# Shaping a minibinder against the RelE toxin

The site on the addiction module toxin RelE, from the Patescibacteria group, posed a mixed chemical problem. Aromatic rings and a valine formed a nonpolar patch across strands and loops, with lysines, arginines and a histidine close by. A binder had to cover the greasy surface while giving its polar neighbours something in exchange for the water they lost.

The target sequence was: MYHKHYTKRFQKSFKKVIRSGKIKREEVEFVINILASGDKLAPNYQDHPLHGRFDGFRECHVKGDLLLMYYIKNQELVLVLFDIGTHSELF

The starting design, a helical minibinder of 76 residues, was: NNGSLAEILIEQVEDQLADLKKRHSPKAKELFRMLSAMLDILKNTPLSHAEVMAHLNEFVDLEAQAKRAKKAEDNQ

Modelled complex:
């Protein structure tokens, strides 16, 4: 079980995504809660590590073209929700 | 295009400093000093990716403390 930390960066992006109408708050929180439980996401979410300048981060596909970028502070058992958006918005 | 992780972290630290500047509690002032020191390091020191990640982890802790401090201030 991981304590969830929503960065201010994530919160700003999350508000924009919800206001766009592309996804419901509950659909994003569903994915986040599975990650926080330590369970594996179903394969359709395509959860995978990032490399290069984001080495140590992971991303998953929440719905359609929306990506959730996160990482885990293993020693502190904290799930850091870092950003959410389309590929072009994040990278 | 997106900047380096260090550039992203700089932006997040600057944003948190702007919020903390408006607050006057001893904890907010302590967090302001700590984040100002971090910002100076990030802007003026060549850092490896591992070092930037270590600073990001520290920033996440300070961001959480800033949230708790603001909640405590708002309850007065």
């Amino acid at each position: 079980m991981y304590h969830k930390h929503y960065t201010k960066r994530f919160q700003k992006s999350f508000k924009k995504v919800i206001r766009s109408g592309k996804i419901k708050r509950e659909e994003v929180e569903f994915v986040i809660n599975i990650l926080a439980s330590g369970d594996k996401l179903a394969p359709n979410y395509q959860d995978h590590p990032l490399h290069g300048r984001f080495d140590g981060f992971r991303e998953c596909h929440v719905k359609g073209d929306l990506l959730l970028m996160y990482y885990i502070k293993n020693q502190e058992l904290v799930l850091v929700l870092f950003d959410i958006g389309t590929h072009s918005e994040l990278f | 295009n997106n900047g380096s992780l260090a550039e992203i972290l700089i932006e997040q630290v600057e944003d948190q400093l702007a919020d903390l500047k408006k607050r006057h509690s001893p904890k907010a002032k302590e967090l302001f000093r700590m984040l100002s020191a971090m910002l100076d390091i990030l802007k003026n020191t060549p850092l490896s990716h591992a070092e930037v990640m270590a600073h990001l982890n520290e920033f996440v802790d300070l961001e959480a403390q800033a949230k708790r401090a603001k909640k405590a201030e708002d309850n007065q």

All structures and outcomes here were computed predictions, and none was confirmed by experiment.

At the start, binder helix 1 laid L5 against target F54 and F57, and I8 against target R9, F54 and F82, while its D15 paired with target K8 and K12. From helix 3, M53, L56 and V60 covered the patch around target F57, Y71, V80 and F82, and H49, N57, D61 and E63 supplied polar contacts. Each mutant was compared with the baseline, meaning the best design up to that point.

## Helix 3 along the target's strands and loop

Binder V60T gave a poorer predicted binder and was set aside. Valine had rested against target H5 and V80. Threonine kept H5 and formed a hydrogen bond to target K73, but lost V80. Elsewhere, binder I8 left target F82, and binder D61 came near the like-charged target E76. Threonine is close to valine in shape, with a hydroxyl replacing a methyl, so the new hydrogen bond probably failed to repay the lost nonpolar contact.

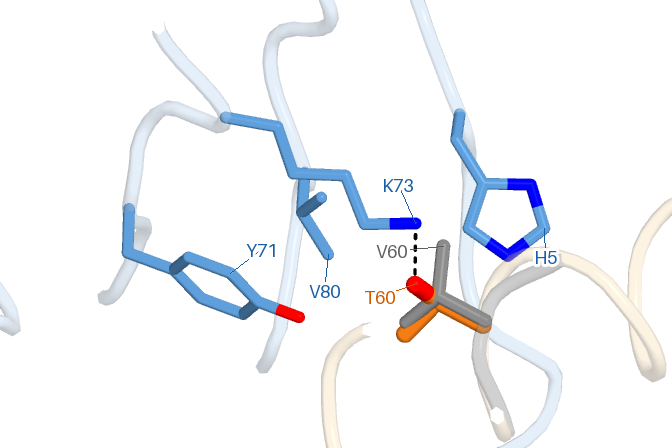
Binder V60T is shown with the old side chain in gray, the new one in orange, and target H5, Y71, K73 and V80 in blue. Only one of the repeated predictions is pictured each time, with dashes for its possible hydrogen bonds; the discussion ignores those that don't recur across predictions.

With D61Q and A64F together in the binder, the modelled interface deteriorated sharply, and neither was kept. Neutral glutamine gave up the salt bridge from D61 to target K73. The alanine had only grazed target H5, and the much larger phenylalanine merely brushed target H3 and H5. Binder D15 also parted from target K8. The mutant seemed to have lost charge pairing for little new packing, although the cost could not be divided between the changes.

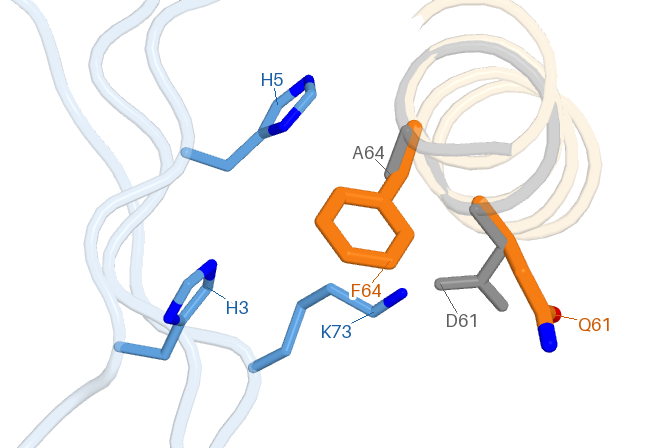
Binder A64F and D61Q are shown with target H3, H5 and K73.

The mutant combining H49E and V60L underperformed badly in silico and was dropped. Binder H49 had lain along target R53, F54 and D55, hydrogen bonding to the D55 backbone, while V60 had met target H5 and V80. No reliable bound arrangement emerged, so there were no new contacts to read. A glutamate might have been repelled by target D55, or leucine might have fitted the valine's space poorly.

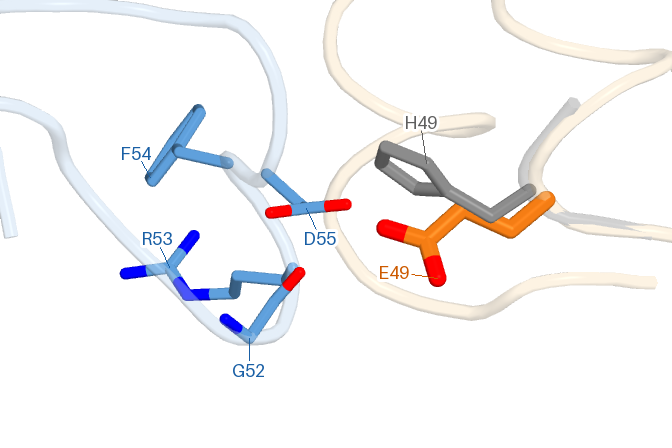
Binder H49E is laid onto the earlier design's pose beside target G52, R53, F54 and D55.

## Helix 1 and the region around target K8 and R9

Pairing binder L5R with D15S was computed to be highly unfavorable, leaving the baseline in place. The mutant could not be positioned on the target with confidence. One change put a charge where leucine had met target F54 and F57, and the other removed the carboxylate that had paired with target K8 and K12. Burying a charge and breaking salt bridges can both be costly, so either could have contributed.

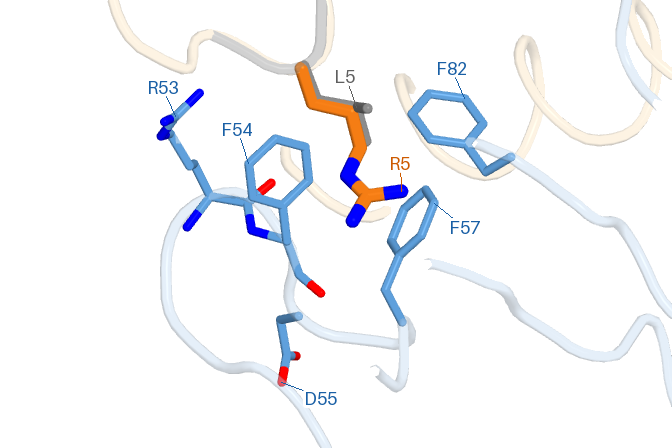
Binder L5R is overlaid on the earlier pose with target R53, F54, D55, F57 and F82.

When binder I8A was combined with Q12L, the modelled interaction became much weaker, and the pair was discarded. Isoleucine had filled space against target R9, F54 and F82, whereas alanine scarcely reached R9 and F82. Leucine at position 12 lay against target R9 as glutamine had, and binder D15 lost target K8. A gap left by alanine was a plausible cause, but this mutant did not isolate it.

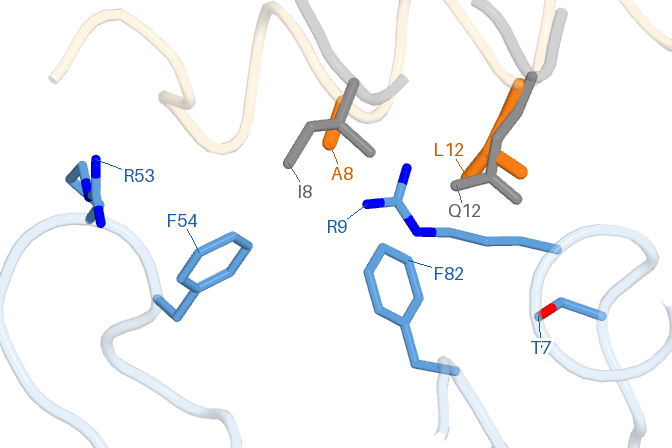
Binder I8A and Q12L appear with target T7, R9, R53, F54 and F82.

Binder E63Q alone produced a far poorer predicted binder and was rejected. From helix 3, glutamate had contacted target H5 and T7 and hydrogen bonded to H5 and the K8 backbone. Glutamine retained only the interactions with H5, and the salt bridge from binder D15 to target K8 also disappeared. The side chains are nearly equal in size, which suggested that the site preferred a carboxylate, a strong acceptor for a backbone NH.

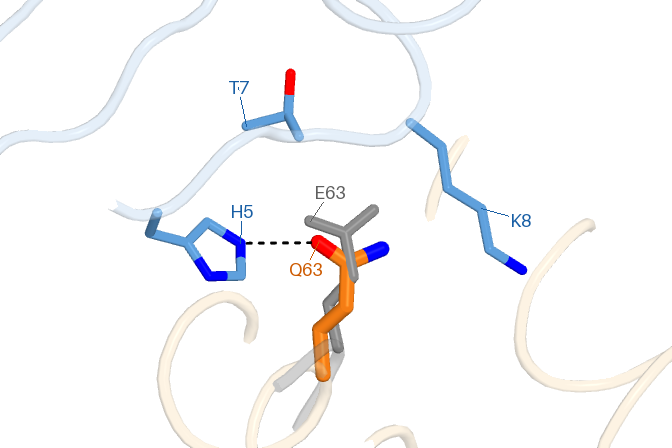
Binder E63Q is drawn beside target H5, T7 and K8.

The binder changes L5A and E63H together weakened the modelled interaction greatly and were not retained. The prediction offered no dependable placement. Judging from the old contacts, alanine would have struggled to reach target F54 and F57, while histidine lacked the carboxylate that had served target H5 and the K8 backbone.

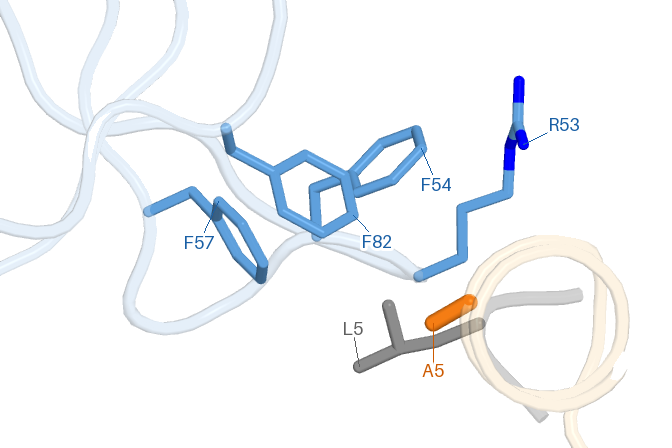
Binder L5A is superimposed on the earlier pose near target R53, F54, F57 and F82.

Binder Q12Y was computed to be strongly unfavorable, so glutamine stayed. Tyrosine preserved the contact with target R9 and added target F82, while binder D15 lost its packing and salt bridge with target K8. The bulky, rigid ring may have been hard to accommodate, though the contacts did not establish this. Touching more of the target was no guarantee of a better fit.

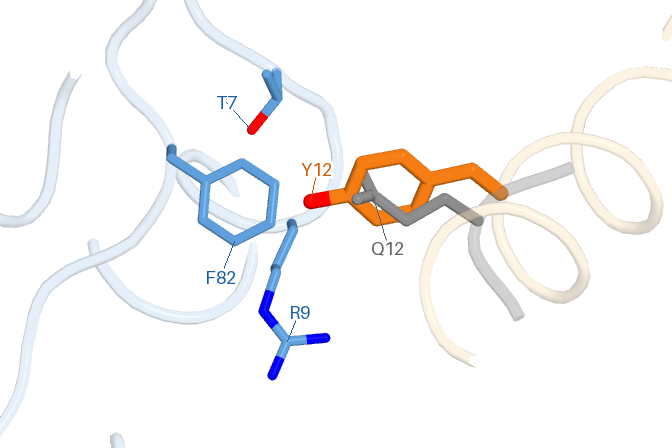
Binder Q12Y is shown among target T7, R9 and F82.

Binder I8V left the modelled interaction about the same and was not adopted. Valine, a carbon shorter, held on to target F82 but lost R9 and F54. Around it, binder Q12 gained contact with F82 as binder L56 lost it. The position apparently tolerated a modest trim that kept a branched, nonpolar side chain.

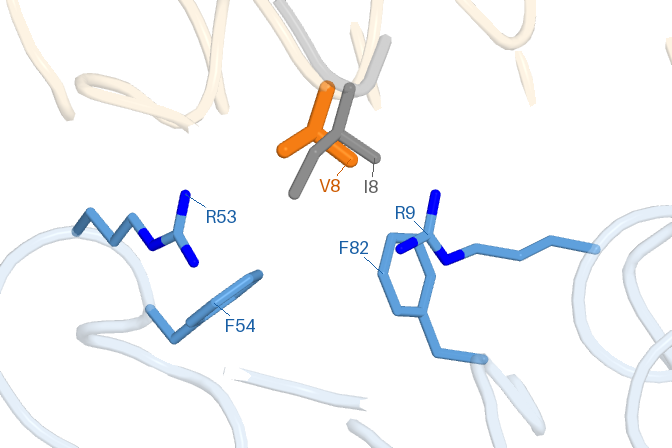
Binder I8V appears beside target R9, R53, F54 and F82.

Combining binder I8T with E63Q made the modelled interface deteriorate severely, and the baseline stood. No trustworthy complex was obtained. E63Q had already been very damaging alone, so the result said little about threonine, although a hydroxyl beside target F54 and F82 could have added a penalty.

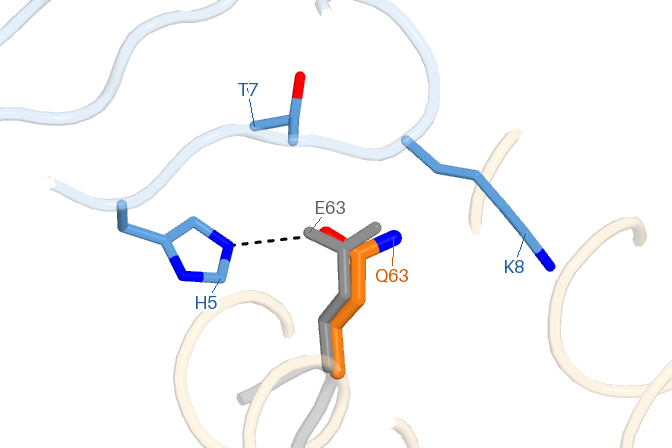
The binder's E63Q change is shown with target H5, T7 and K8.

The mutant carrying I8V and V60L underperformed in silico and was set aside. Binder V8 again kept only target F82, and L60 retained target V80 while exchanging H5 for T7. Binder E63 gained packing against target K8, but D15 lost that lysine and binder N57 lost its backbone hydrogen bond to target K73. Since I8V alone had been neutral, the longer leucine was the likelier cause, perhaps by nudging helix 3.

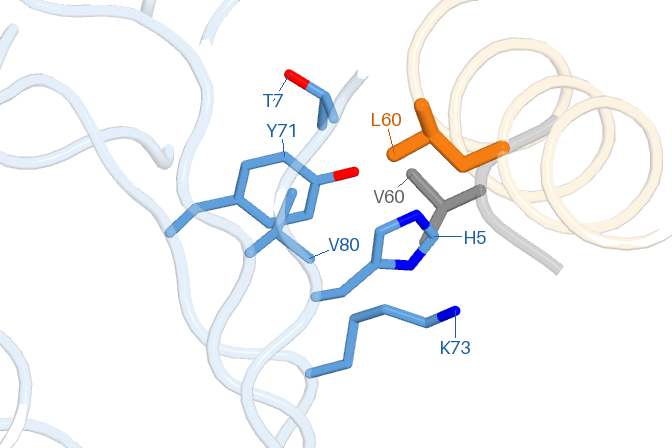
Binder V60L is drawn with target H5, T7, Y71, K73 and V80.

## The scaffold and the polar rim

With L35F in binder helix 2 and P46K in a binder loop, the design outperformed the baseline in silico, and both changes were carried forward. Neither position made steady contact with the target before or after, so the contacts did not explain the gain. An effect on the binder's own fold was possible. Binder D15 lost target K8 here too, a warning against blaming earlier setbacks on that loss alone.

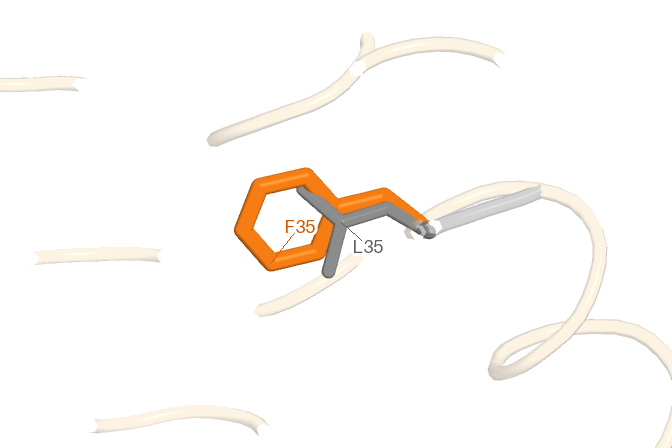
Binder L35F is shown with no target residue near enough to be drawn.

On this new baseline, binder D61Q yielded a much poorer predicted binder and was rejected. Aspartate had formed a salt bridge with target K73 despite lying near the acidic target E76. Glutamine only skimmed both, and binder I8 lost target F82. Attraction to the lysine appeared to be worth more than relief from the neighbouring negative charge.

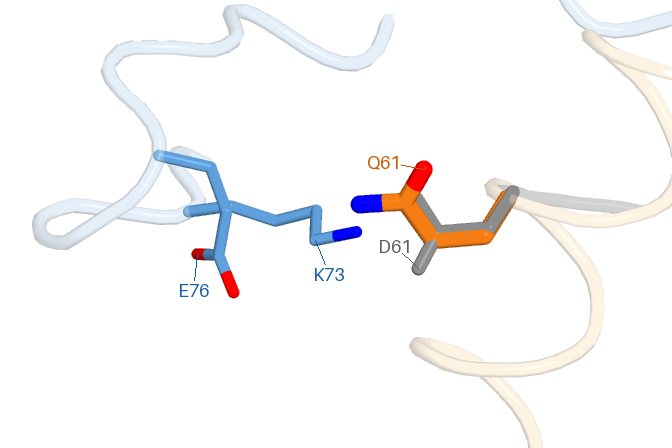
Binder D61Q appears with target K73 and E76.

Binder K67E was computed to be roughly neutral, and lysine remained. This helix 3 position traded a hydrogen bond to the backbone of target Y6 for one to target Q11. Its tolerance of a charge reversal suggested a forgiving edge, where one polar contact could replace another.

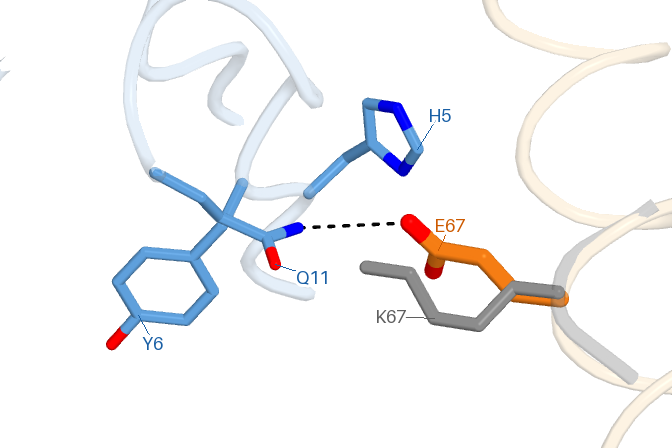
Binder K67E is shown near target H5, Y6 and Q11.

## The middle of helix 3

Introducing N2D and N57V into the binder made the modelled interaction far weaker, and both were dropped. Binder N2 had only glanced against target R53 and F91, whereas N57 had hydrogen bonded to target Y71 and engaged K73 through packing and a backbone hydrogen bond. The mutant's placement was too uncertain to interpret. Valine's side chain could not have bonded to Y71, which offered one explanation, but N2D was not tested separately.

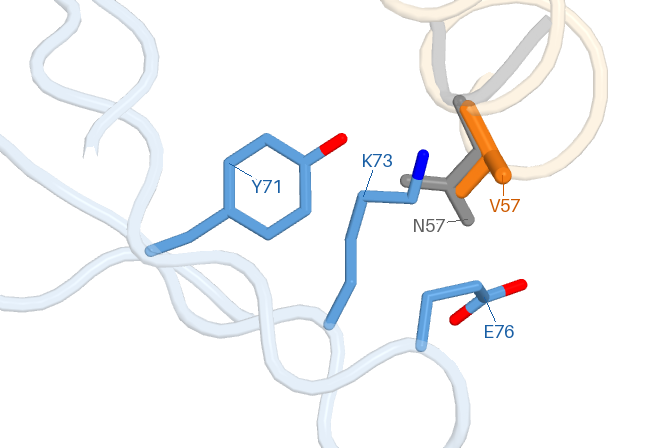
Binder N57V is drawn beside target Y71, K73 and E76.

Binder V60A underperformed by a wide margin in silico, so valine was retained. With the side chain that had touched target H5 and V80 cut back to a methyl, no convincing bound arrangement remained. Taken with the threonine and leucine mutants, this implied a spot sensitive to both size and polarity.

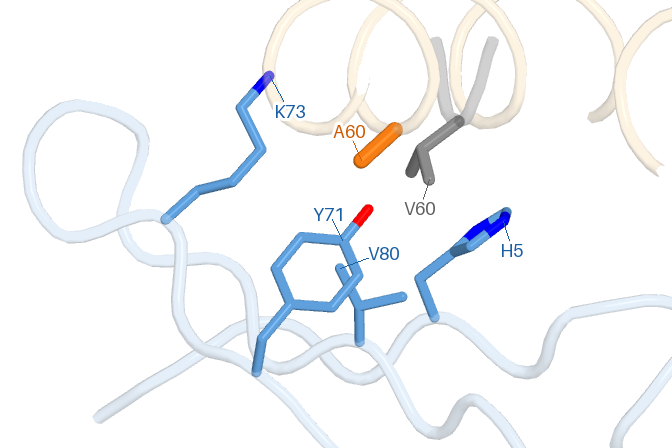
Binder V60A appears among target H5, Y71, K73 and V80.

Binder L56N together with V60I was computed to be very unfavorable and was discarded. L56 had lain against target F57 and Y71, and V60 against target H5 and V80, but the mutant's contacts could not be assigned reliably. Asparagine would have put a polar amide against aromatic rings, and isoleucine would have added bulk at a sensitive position. Their separate effects remained unknown.

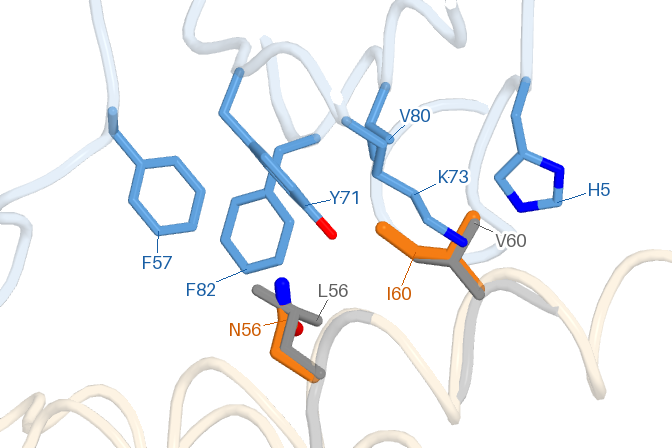
Binder V60I and L56N are laid onto the earlier pose with target H5, F57, Y71, K73, V80 and F82.

## The N-terminal loop and helix 1

Binder G3K improved the modelled interface and joined the baseline. Lysine kept the backbone hydrogen bond that glycine had made to target R53, with no new contact of its own. Elsewhere, binder N1 settled against target F91, and binder H49 against target F54. Replacing a flexible glycine may have steadied the loop, making the benefit indirect.

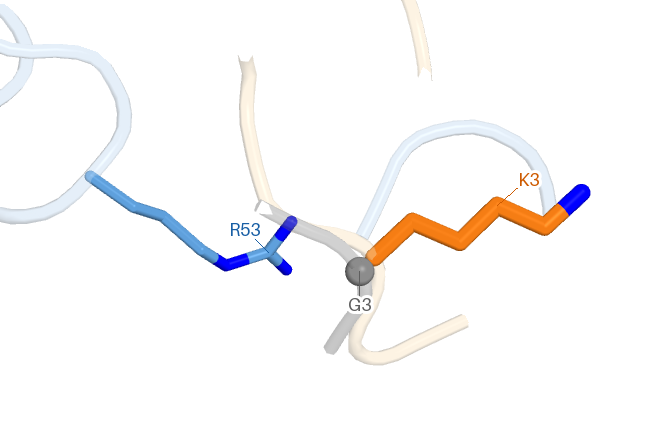
Binder G3K is shown beside target R53.

Binder Q12M strengthened the modelled interaction and was kept. In this baseline, glutamine had rested on target R9 and hydrogen bonded to its backbone. Methionine gave up that bond but contacted target T7, R9 and F82, and binder L56 regained F82. Tyrosine had also reached F82, on an earlier baseline, so methionine's advantage probably lay in a slim, flexible chain that could adapt to the space.

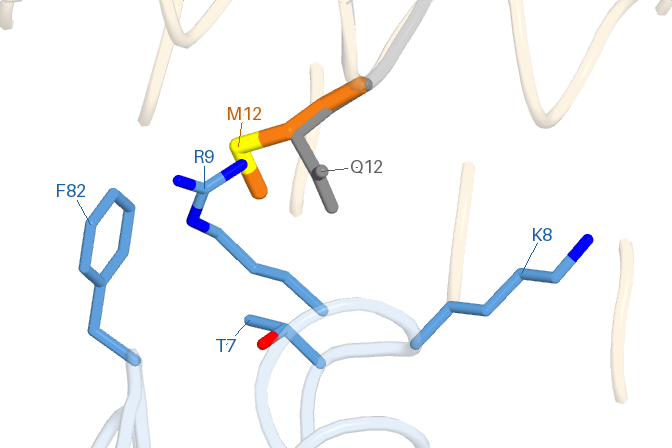
Binder Q12M appears with target T7, K8, R9 and F82.

## The interface as a whole

The best design carried G3K, Q12M, L35F and P46K. It was a far better predicted binder than the start, with a confidently modelled interface.

Its sequence was: NNKSLAEILIEMVEDQLADLKKRHSPKAKELFRMFSAMLDILKNTKLSHAEVMAHLNEFVDLEAQAKRAKKAEDNQ

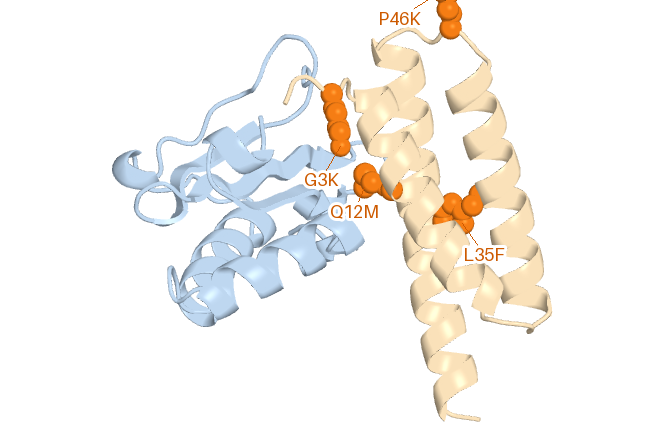
The whole final complex is shown with the target in pale blue, the binder in pale orange, and side chains that differ from the start as orange spheres.

The predictions favored a nonpolar centre, with binder L5, I8, M12, M53, L56 and V60 covering target F54, F57, Y71, V80 and F82. Valine did best at position 60, isoleucine or valine served at 8, and flexible methionine suited 12. The evidence for L5 and L56 came from contacts and paired changes, and that for M53 from contacts alone.

Around this centre, the predictions favored carboxylates at binder 61, facing target K73, and at binder 63, facing target H5 and the K8 backbone. In the final model, binder H49 and N57 hydrogen bonded to the target's D55 backbone and Y71, and binder E11, D15 and D19 paired with target R9, K12 and K8 respectively, though none of these was changed alone. The predictions argued against neutralizing the acids at 61 and 63, shrinking position 60 or making it polar, and placing a bulky ring at 12. More tentatively, they also argued against introducing gaps or polar groups elsewhere in the nonpolar centre.